Engineer: The target is a DUF3509 domain-containing protein from Rhizobium, with this sequence: MNLDISPIFRPYLDEAIARFTYLHPEVAVTTTEGGVEVSSSDLDLIAAFRHTLYRQKIHRETEMLRRAVIERLLR

The starting binder is an antibody Fv: VH: EVQLVQSGAEVKKPGASVKVSCKASGYNFRHYDLHWVRQAPGQGLEWIGYIFPLLGSTTYRRKFQGRVTMTADTSTSTVYMELSSLRSEDTAVYYCAREDIWRFPLALDYWGQGTLVTVSS VL: DVQVTQSPSSLSASVGDRVTITCRSSQSLSFSDGDNSLSWYLHKPGKAPQLLIYEASKLQSGVPDRFSGSGSGTDFTLTISSLQPEDFATYYCQQGFADTWTFGQGTKVEIK

Predicted structure:
Amino acid sequence: MNLDISPIFRPYLDEAIARFTYLHPEVAVTTTEGGVEVSSSDLDLIAAFRHTLYRQKIHRETEMLRRAVIERLLR
Amino acid sequence: EVQLVQSGAEVKKPGASVKVSCKASGYNFRHYDLHWVRQAPGQGLEWIGYIFPLLGSTTYRRKFQGRVTMTADTSTSTVYMELSSLRSEDTAVYYCAREDIWRFPLALDYWGQGTLVTVSS
Amino acid sequence: DVQVTQSPSSLSASVGDRVTITCRSSQSLSFSDGDNSLSWYLHKPGKAPQLLIYEASKLQSGVPDRFSGSGSGTDFTLTISSLQPEDFATYYCQQGFADTWTFGQGTKVEIK
């Protein structure tokens, strides 16, 4: 099943795919020009992947902000 | 239409536990995070945590870690929040609320009607 | 934890007034793509909170266009262009970064 993924999530795709396929080894996820191809059409698995990707983006964005604050405090 | 219907008011003694339910309808319950937020008398809104019902995965605010447990029953589209070791300062209206991560990420678009929990000796 | 602080804590206004409420975050709420993790809610006693604005400036469906949000980074504003009788309520800003969601302390808008 092909999933269109907004460009804003592309920096996080590789980590999201790795995390998702570790938890769901029976499912293949490969990158495409427009997003990803998932080897399943199970709507629950699709929702789990999208949720993983969303949470990965939030985690990374907030980690960078927290690191910047820590670096200022250590100077 | 999206609806979140909560269980009725509770009165508890200090040291007891309370379990509040939130039944969802009008959307695919498994695919949306459900948050819990409370408001003590005369206070603002306080976030407690959320559950992703499909996976049963949870995140709790640090001050509630160890006292709160959230569970989901996908067969009834119901989330439960249990708060243990109750104190008088846990007296509050408890709300469940939905996050639509697909459209309105990091916001709570639909809320339950609230459940008053009163903790008194 | 990321803290959000509202100003003022309360205000008195008349129907038709322009009302401005500010929210200041202890850390930037901007994502790398320019979106901001800041929402505004309206809350009346005995009722559930109502989402007004998400992503700092986007109007929730069904919310009147007299409500608007602006700002980025650490400083955000909710504006009510012409206050109506149903707008007397308490308003909350909220950030949803990482594992900890926080609400401002609230701004009570009262009839003058």
């Amino acid at each position: 099943m092909n999933l269109d993924i907004s460009p804003i999530f592309r920096p996080y795709l590789d980590e999201a795919i790795a995390r998702f396929t570790y938890l769901h080894p029976e499912v293949a996820v490969t990158t495409t020009e427009g997003g990803v191809e998932v080897s399943s059409s199970d709507l629950d698995l699709i929702a789990a992947f999208r949720h993983t990707l969303y949470r990965q983006k939030i985690h990374r964005e907030t980690e960078m902000l927290r690191r910047a604050v820590i670096e200022r405090l250590l100077r | 239409e999206v609806q979140l219907v909560q269980s009725g008011a509770e009165v508890k003694k200090p040291g007891a536990s309370v379990k509040v339910s939130c039944k969802a309808s009008g959307y695919n319950f498994r695919h949306y995070d459900l948050h819990w937020v409370r408001q003590a008398p005369g206070q603002g809104l306080e976030w407690i945590g959320y559950i992703f019902p499909l996976l049963g995965s949870t995140t709790y605010r640090r001050k509630f870690q160890g006292r709160v447990t959230m569970t989901a029953d996908t067969s009834t589209s119901t989330v439960y929040m249990e708060l243990s070791s109750l104190r008088s300062e846990d007296t509050a209206v408890y709300y469940c609320a939905r996050e639509d991560i697909w459209r309105f990420p990091l916001a709570l678009d639909y809320w339950g009607q609230g459940t008053l929990v009163t903790v008194s000796s | 934890d990321v803290q959000v602080t509202q100003s003022p804590s309360s205000l008195s206004a008349s129907v038709g007034d322009r009302v401005t409420i500010t929210c200041r975050s202890s850390q930037s709420l901007s994502f790398s793509d320019g979106d901001n993790s800041l929402s505004w809610y309206l809350h009346k006693p005995g009722k559930a909170p109502q989402l007004l604005i998400y992503e700092a400036s986007k109007l929730q469906s069904g919310v009147p266009d007299r409500f608007s949000g602006s700002g980025s980074g650490t400083d955000f504003t909710l504006t009510i262009s012409s206050l109506q009788p149903e707008d007397f309520a308490t308003y909350y800003c909220q950030q949803g970064f990482a594992d900890t969601w926080t609400f401002g302390q609230g701004t009570k808008v009262e009839i003058k």

Where does it sit on the target?

Analyst: On a mostly helical surface running from target Asp44 through His51, Tyr54 and Arg55 to Thr62 and Leu65. Binder residues are marked HC or LC for the heavy or light chain, numbered sequentially along each. All structures and outcomes here are computed rather than measured, so real binding may differ.

Engineer: What does HC Phe52Val, in CDR-H2, do?

Analyst: It is computed to be strongly unfavorable. HC Phe52 rests against target His51, whereas the valine mutant cannot be placed reliably, leaving no new contacts to interpret.

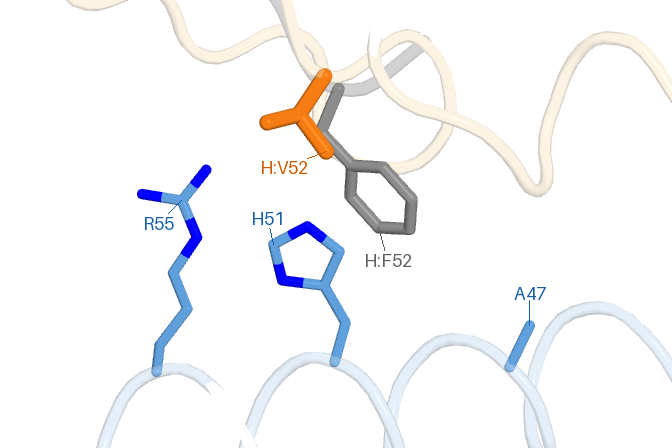
HC Phe52Val is shown with the old side chain in gray, the new in orange, and target Ala47, His51 and Arg55 in blue. Each close-up shows one of several predicted models, with close polar atoms joined by dashes; the text goes by what most predictions agree on, which may be fewer bonds.

Engineer: And LC Phe97Thr, in CDR-L3?

Analyst: That swap is computed to be strongly favorable, and the mutant becomes the running best. Threonine lies against target Thr62 and Leu65, as phenylalanine does. Elsewhere, HC Leu54, Leu55 and Ile101 gain contact with target Ala47, Ala48 and Arg55 respectively, while some other packing goes. The smaller side chain may let the whole Fv settle differently.

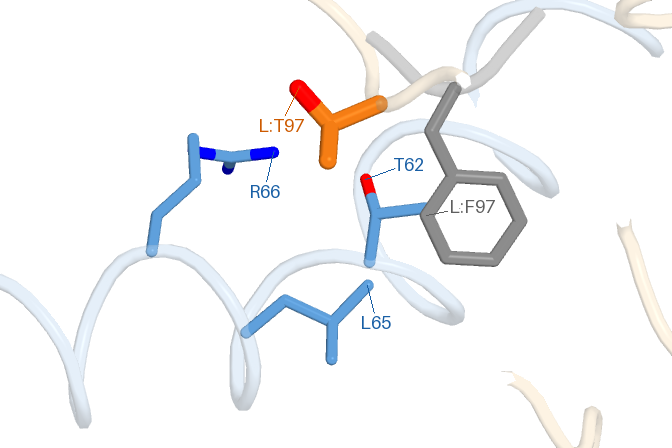
LC Phe97Thr is shown with target Thr62, Leu65 and Arg66.

Engineer: What about LC Ala98Gly, next door?

Analyst: It is computed to be highly unfavorable. The backbone hydrogen bond to target Thr62 survives, but packing against target His59 disappears and the binder shifts. Glycine removes a methyl group and may also loosen the loop.

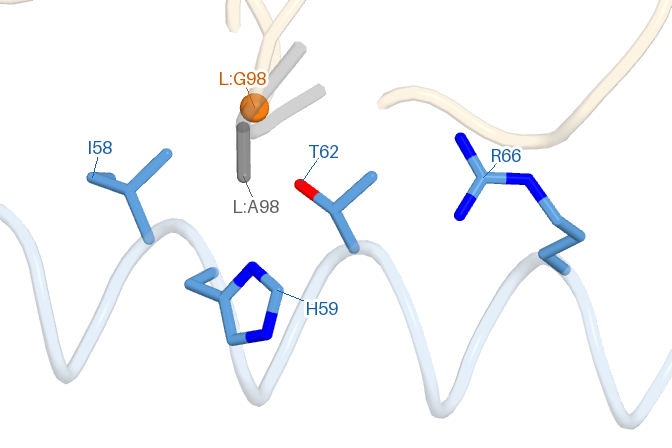
LC Ala98Gly appears beside target Ile58, His59, Thr62 and Arg66.

Engineer: How does HC Asp33Asn, in CDR-H1, fare?

Analyst: This mutant is computed to be unfavorable. Aspartate hydrogen-bonds to target His51 and forms a salt bridge with target Arg55, while neutral asparagine only grazes target His51 and Tyr54. The binder moves, and HC Glu99 loses its own bridge to that arginine, so lost charge pairing may be the cost in this setting.

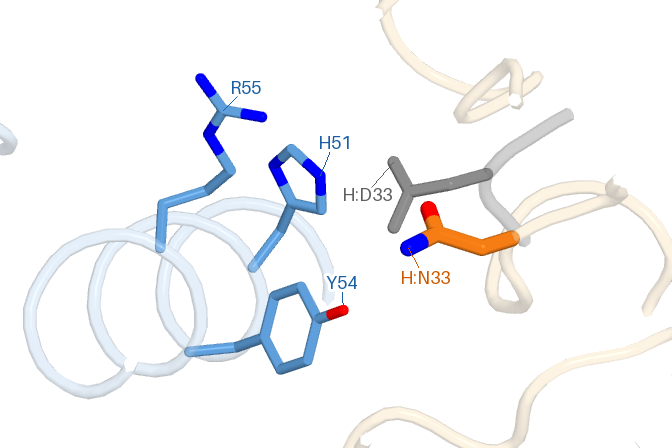
HC Asp33Asn is drawn with target His51, Tyr54 and Arg55.

Engineer: Suppose HC Asp33Glu, Leu54Asp and Glu99Asp come together, one in each heavy-chain CDR?

Analyst: Together they are computed to be very unfavorable. HC Glu33 keeps the aspartate's contacts. HC Asp54 replaces packing against target Asp44, Ala47 and Ala48 with a negative charge near that same Asp44, which probably repels it. HC Asp99 loses the bridge to target Arg55. This mutant alone cannot apportion the blame.

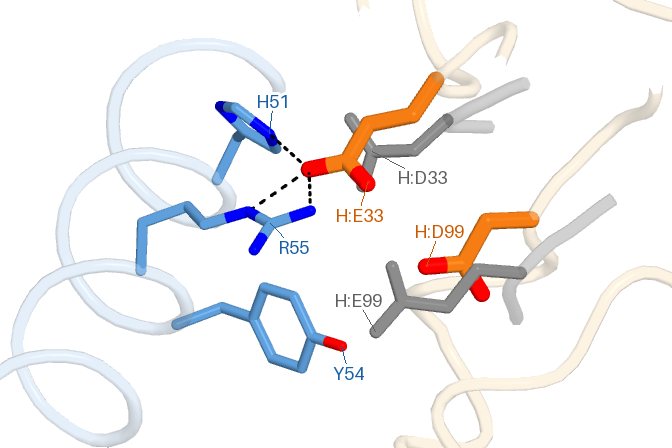
HC Asp33Glu and Glu99Asp are shown with target His51, Tyr54 and Arg55.

Engineer: And HC Glu99Asp by itself?

Analyst: Even alone, it is computed to be strongly unfavorable. From CDR-H3, glutamate reaches target Arg55, but aspartate merely brushes target Tyr54. The charge is unchanged, which suggests that the side chain's length matters.

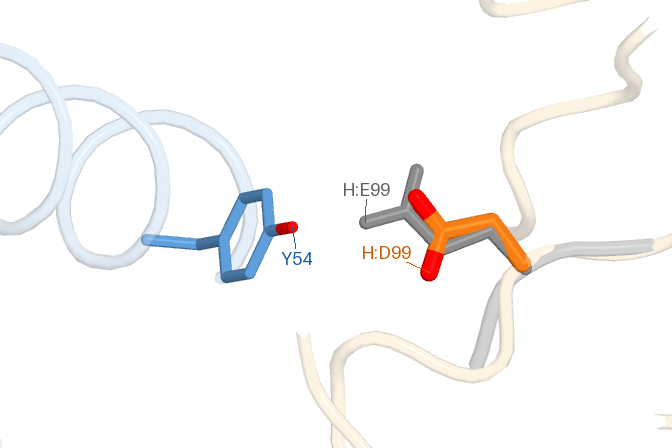
HC Glu99Asp appears near target Tyr54, with the old binder laid onto the new pose.

Engineer: What happens with LC Asp35Ser, in CDR-L1?

Analyst: The swap is computed to be unfavorable. Aspartate has no consistent target contact, and serine scarcely reaches target Lys57, so local contacts explain little. Farther off, HC Leu54, Leu55 and Trp102 each lose some packing.

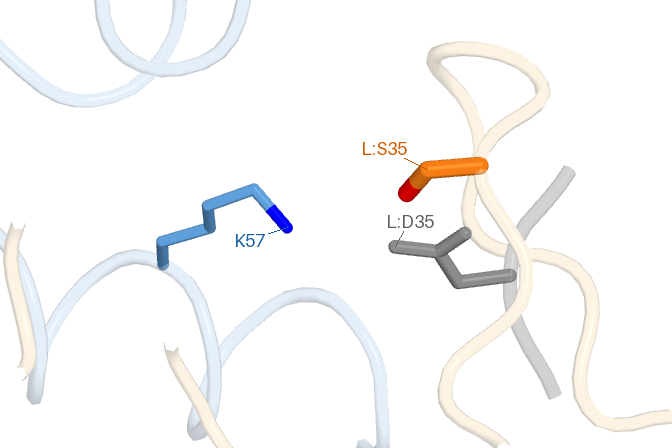
LC Asp35Ser is shown near target Lys57.

Engineer: How about HC His31Arg with LC Ser32His and LC Thr97His?

Analyst: That set is computed to be highly unfavorable. HC Arg31 turns a hydrogen bond with target Asp44 into a salt bridge. However, LC His32 keeps only the backbone hydrogen bond to target Glu61, losing serine's side-chain bond, and LC His97 lets go of target Leu65. The losses may outweigh the bridge, though no swap is isolated.

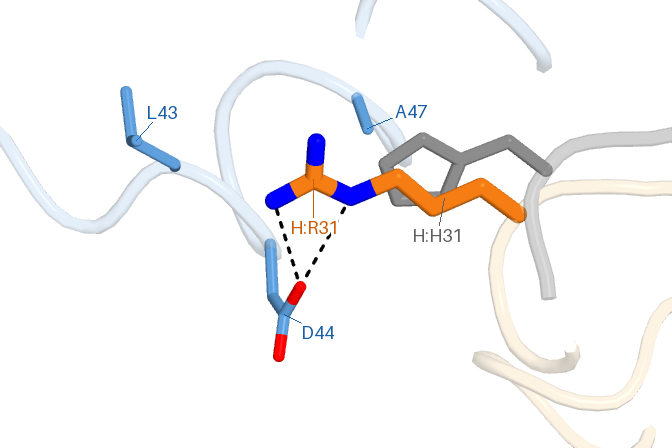
HC His31Arg is drawn with target Leu43, Asp44 and Ala47.

Engineer: And HC Phe52Asn with LC Ser28Ile and LC Phe31Trp?

Analyst: The combination is computed to be strongly unfavorable. HC Asn52 stays against target His51 and adds a hydrogen bond to it. LC Ile28, like serine, only skims target Leu65. LC Trp31 keeps target Glu61 and trades Thr62 for Ile58 and Leu65. Meanwhile HC Ile101 and Trp102 lose some packing, a possible cost that cannot be traced to one swap.

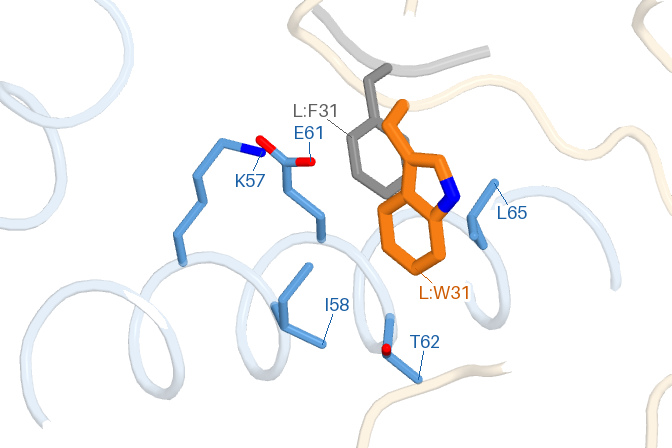
LC Phe31Trp appears among target Lys57, Ile58, Glu61, Thr62 and Leu65.

Engineer: What of HC Arg30Tyr, HC Trp102Phe and LC Thr97Leu?

Analyst: They are computed to be very unfavorable as a group. HC Tyr30 gives up the salt bridge to target Asp44. HC Trp102 covers target Arg50, His51 and Tyr54, but the smaller phenylalanine retains only Arg50. LC Leu97 hardly meets target Thr62 and Leu65. Any of these losses could contribute.

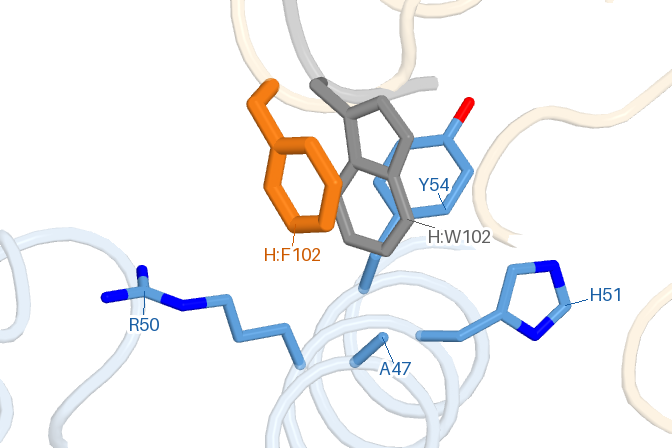
HC Trp102Phe is shown with target Ala47, Arg50, His51 and Tyr54.

Engineer: What does HC Ile101Ser do in CDR-H3?

Analyst: It is computed to be unfavorable. Isoleucine spans target His51, Tyr54, Arg55 and Ile58, while serine reaches only Tyr54. The bridges from HC Asp33 and Glu99 to target Arg55 also go, so bulk here may support the surrounding contacts.

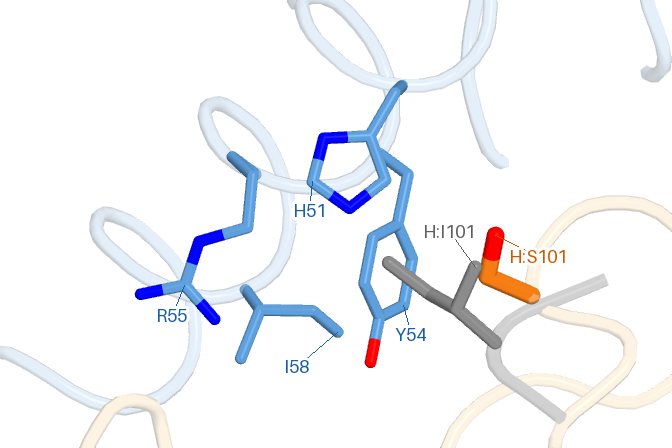
HC Ile101Ser is drawn with target His51, Tyr54, Arg55 and Ile58.

Engineer: And HC Ile101Tyr?

Analyst: That one is computed to be about neutral, so the running best keeps isoleucine. Tyrosine still covers target His51 and Tyr54, exchanging Arg55 and Ile58 for Arg50. Its ring seems to supply comparable packing.

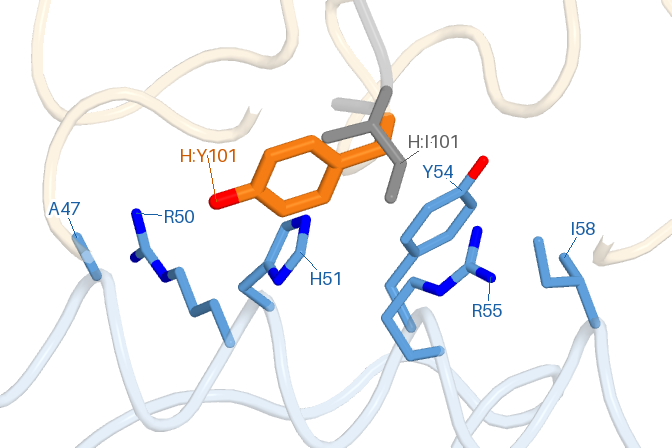
HC Ile101Tyr appears with target Arg50, His51, Tyr54, Arg55 and Ile58.

Engineer: Back in CDR-H2, how does HC Phe52Thr compare?

Analyst: Threonine is computed to be unfavorable. Both side chains touch target His51, so the contacts do not explain the difference. A broad aromatic face may suit the histidine ring better than a small branched group does.

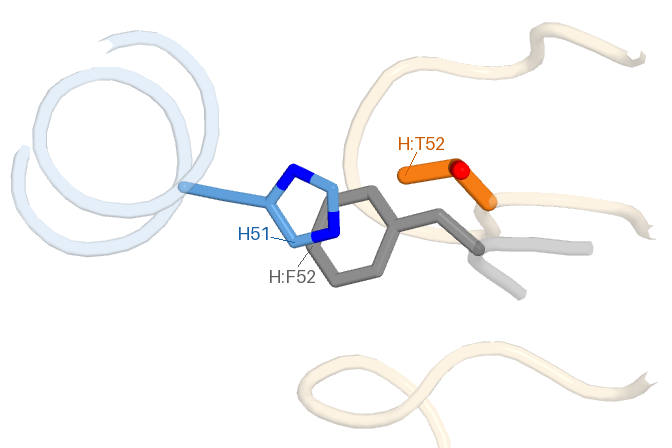
HC Phe52Thr is shown beside target His51.

Engineer: What if HC Asp33Asn and LC Asp35Ser are combined with LC Gly96Ser, in CDR-L3?

Analyst: This mutant is computed to be favorable, and all three swaps join LC Thr97 in the running best. HC Asn33 loses aspartate's bonds to target His51 and Arg55 and just grazes Tyr54. LC Ser35 brushes target Ile8 and Lys57, and LC Ser96 loses glycine's faint contact with target Thr62.

The binder shifts: HC Leu55 meets target His51, and HC Glu99 trades its bridge to target Arg55 for a hydrogen bond to target Tyr54. Since the first two swaps are each unfavorable alone, the benefit seems to depend on context. The contacts do not clearly explain it, and LC Gly96Ser is not assessed alone.

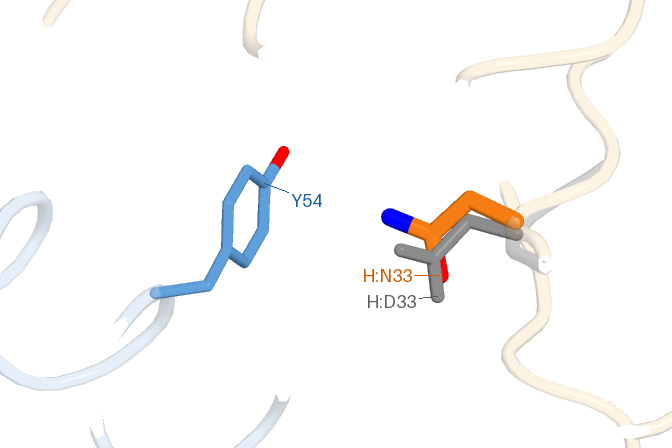
HC Asp33Asn appears near target Tyr54, with the old binder laid onto the new pose.

Engineer: From there, what about HC Arg30Phe, Thr59Phe and Ile101Trp?

Analyst: The trio is computed to be strongly unfavorable. HC Phe59 packs against target Arg55, which threonine only skims, and HC Trp101 adds target Arg50 to His51 and Tyr54. But HC Phe30 forfeits the salt bridge to target Asp44. That loss or the added bulk could be responsible.

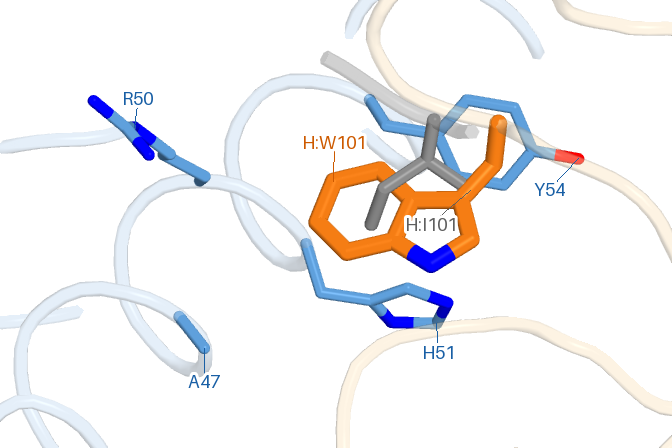
HC Ile101Trp is drawn with target Ala47, Arg50, His51 and Tyr54.

Engineer: How does HC Asn33Val fare?

Analyst: Valine is computed to be highly unfavorable. Asparagine makes only a glancing contact with target Tyr54, yet the mutant has no dependable placement. The position may need a polar side chain, though no new contacts are available to confirm it.

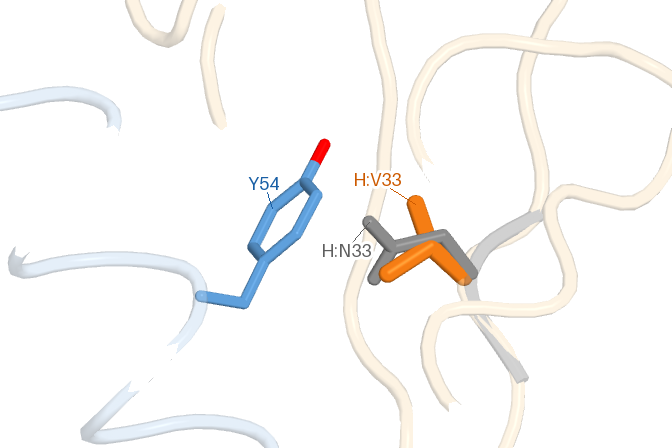
HC Asn33Val appears near target Tyr54, with the mutant laid onto the earlier design's pose.

Engineer: And HC Ile101Arg?

Analyst: It is computed to be very unfavorable. Arginine still lies against target His51 and Tyr54, but HC Leu55, Trp102 and Pro105 lose packing with target His51, Ile5 and Tyr54 respectively. A positive charge may sit poorly near target Arg50 and Arg55.

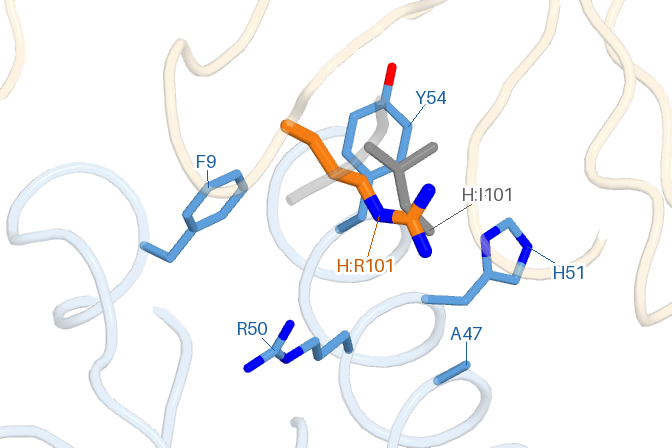
HC Ile101Arg is shown with target Phe9, Ala47, Arg50, His51 and Tyr54.

Engineer: Which design is best overall?

Analyst: The one carrying HC Asp33Asn with LC Asp35Ser, Gly96Ser and Phe97Thr. Against the start it is computed to be strongly favorable, with a confidently predicted interface. Its sequence is: VH: EVQLVQSGAEVKKPGASVKVSCKASGYNFRHYNLHWVRQAPGQGLEWIGYIFPLLGSTTYRRKFQGRVTMTADTSTSTVYMELSSLRSEDTAVYYCAREDIWRFPLALDYWGQGTLVTVSS VL: DVQVTQSPSSLSASVGDRVTITCRSSQSLSFSDGSNSLSWYLHKPGKAPQLLIYEASKLQSGVPDRFSGSGSGTDFTLTISSLQPEDFATYYCQQSTADTWTFGQGTKVEIK

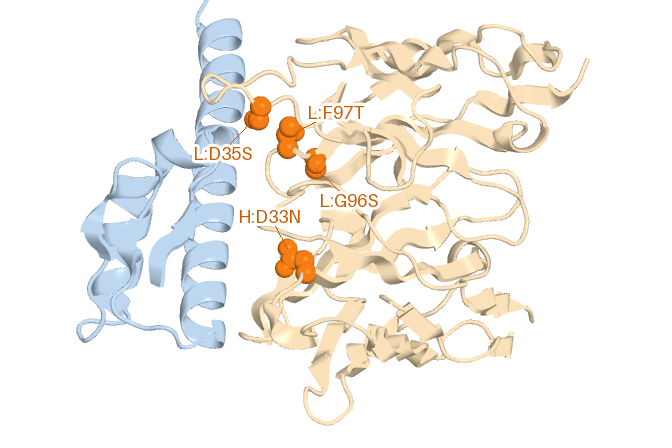
The whole final complex is shown with the target pale blue, the binder pale orange, and side chains that differ from the start as orange spheres.

Engineer: So what does this target want from a binder?

Analyst: The predictions favor sizeable, uncharged side chains over target His51 and Tyr54: phenylalanine at HC 52, and isoleucine or tyrosine at HC 101. In the final design, HC Trp102, Pro105 and Leu106 extend that packing toward target Phe9, Arg50 and Ile58.

Around this core, they favor complementary polar groups. HC Arg30 pairs with target Asp44, LC Asp33 with target Lys57, and LC Asp99 with target Arg55, though no single swap probes those pairs. HC 99 does better with glutamate's reach than with aspartate. Near target Thr62, compact threonine suits LC 97, and alanine suits LC 98.

The predictions argue against small side chains at HC 52, serine or arginine at HC 101, valine at HC 33, glycine at LC 98, and probably an acid facing target Asp44. They favor HC Asn33 and LC Ser35 as a set with LC Ser96, but neither one alone.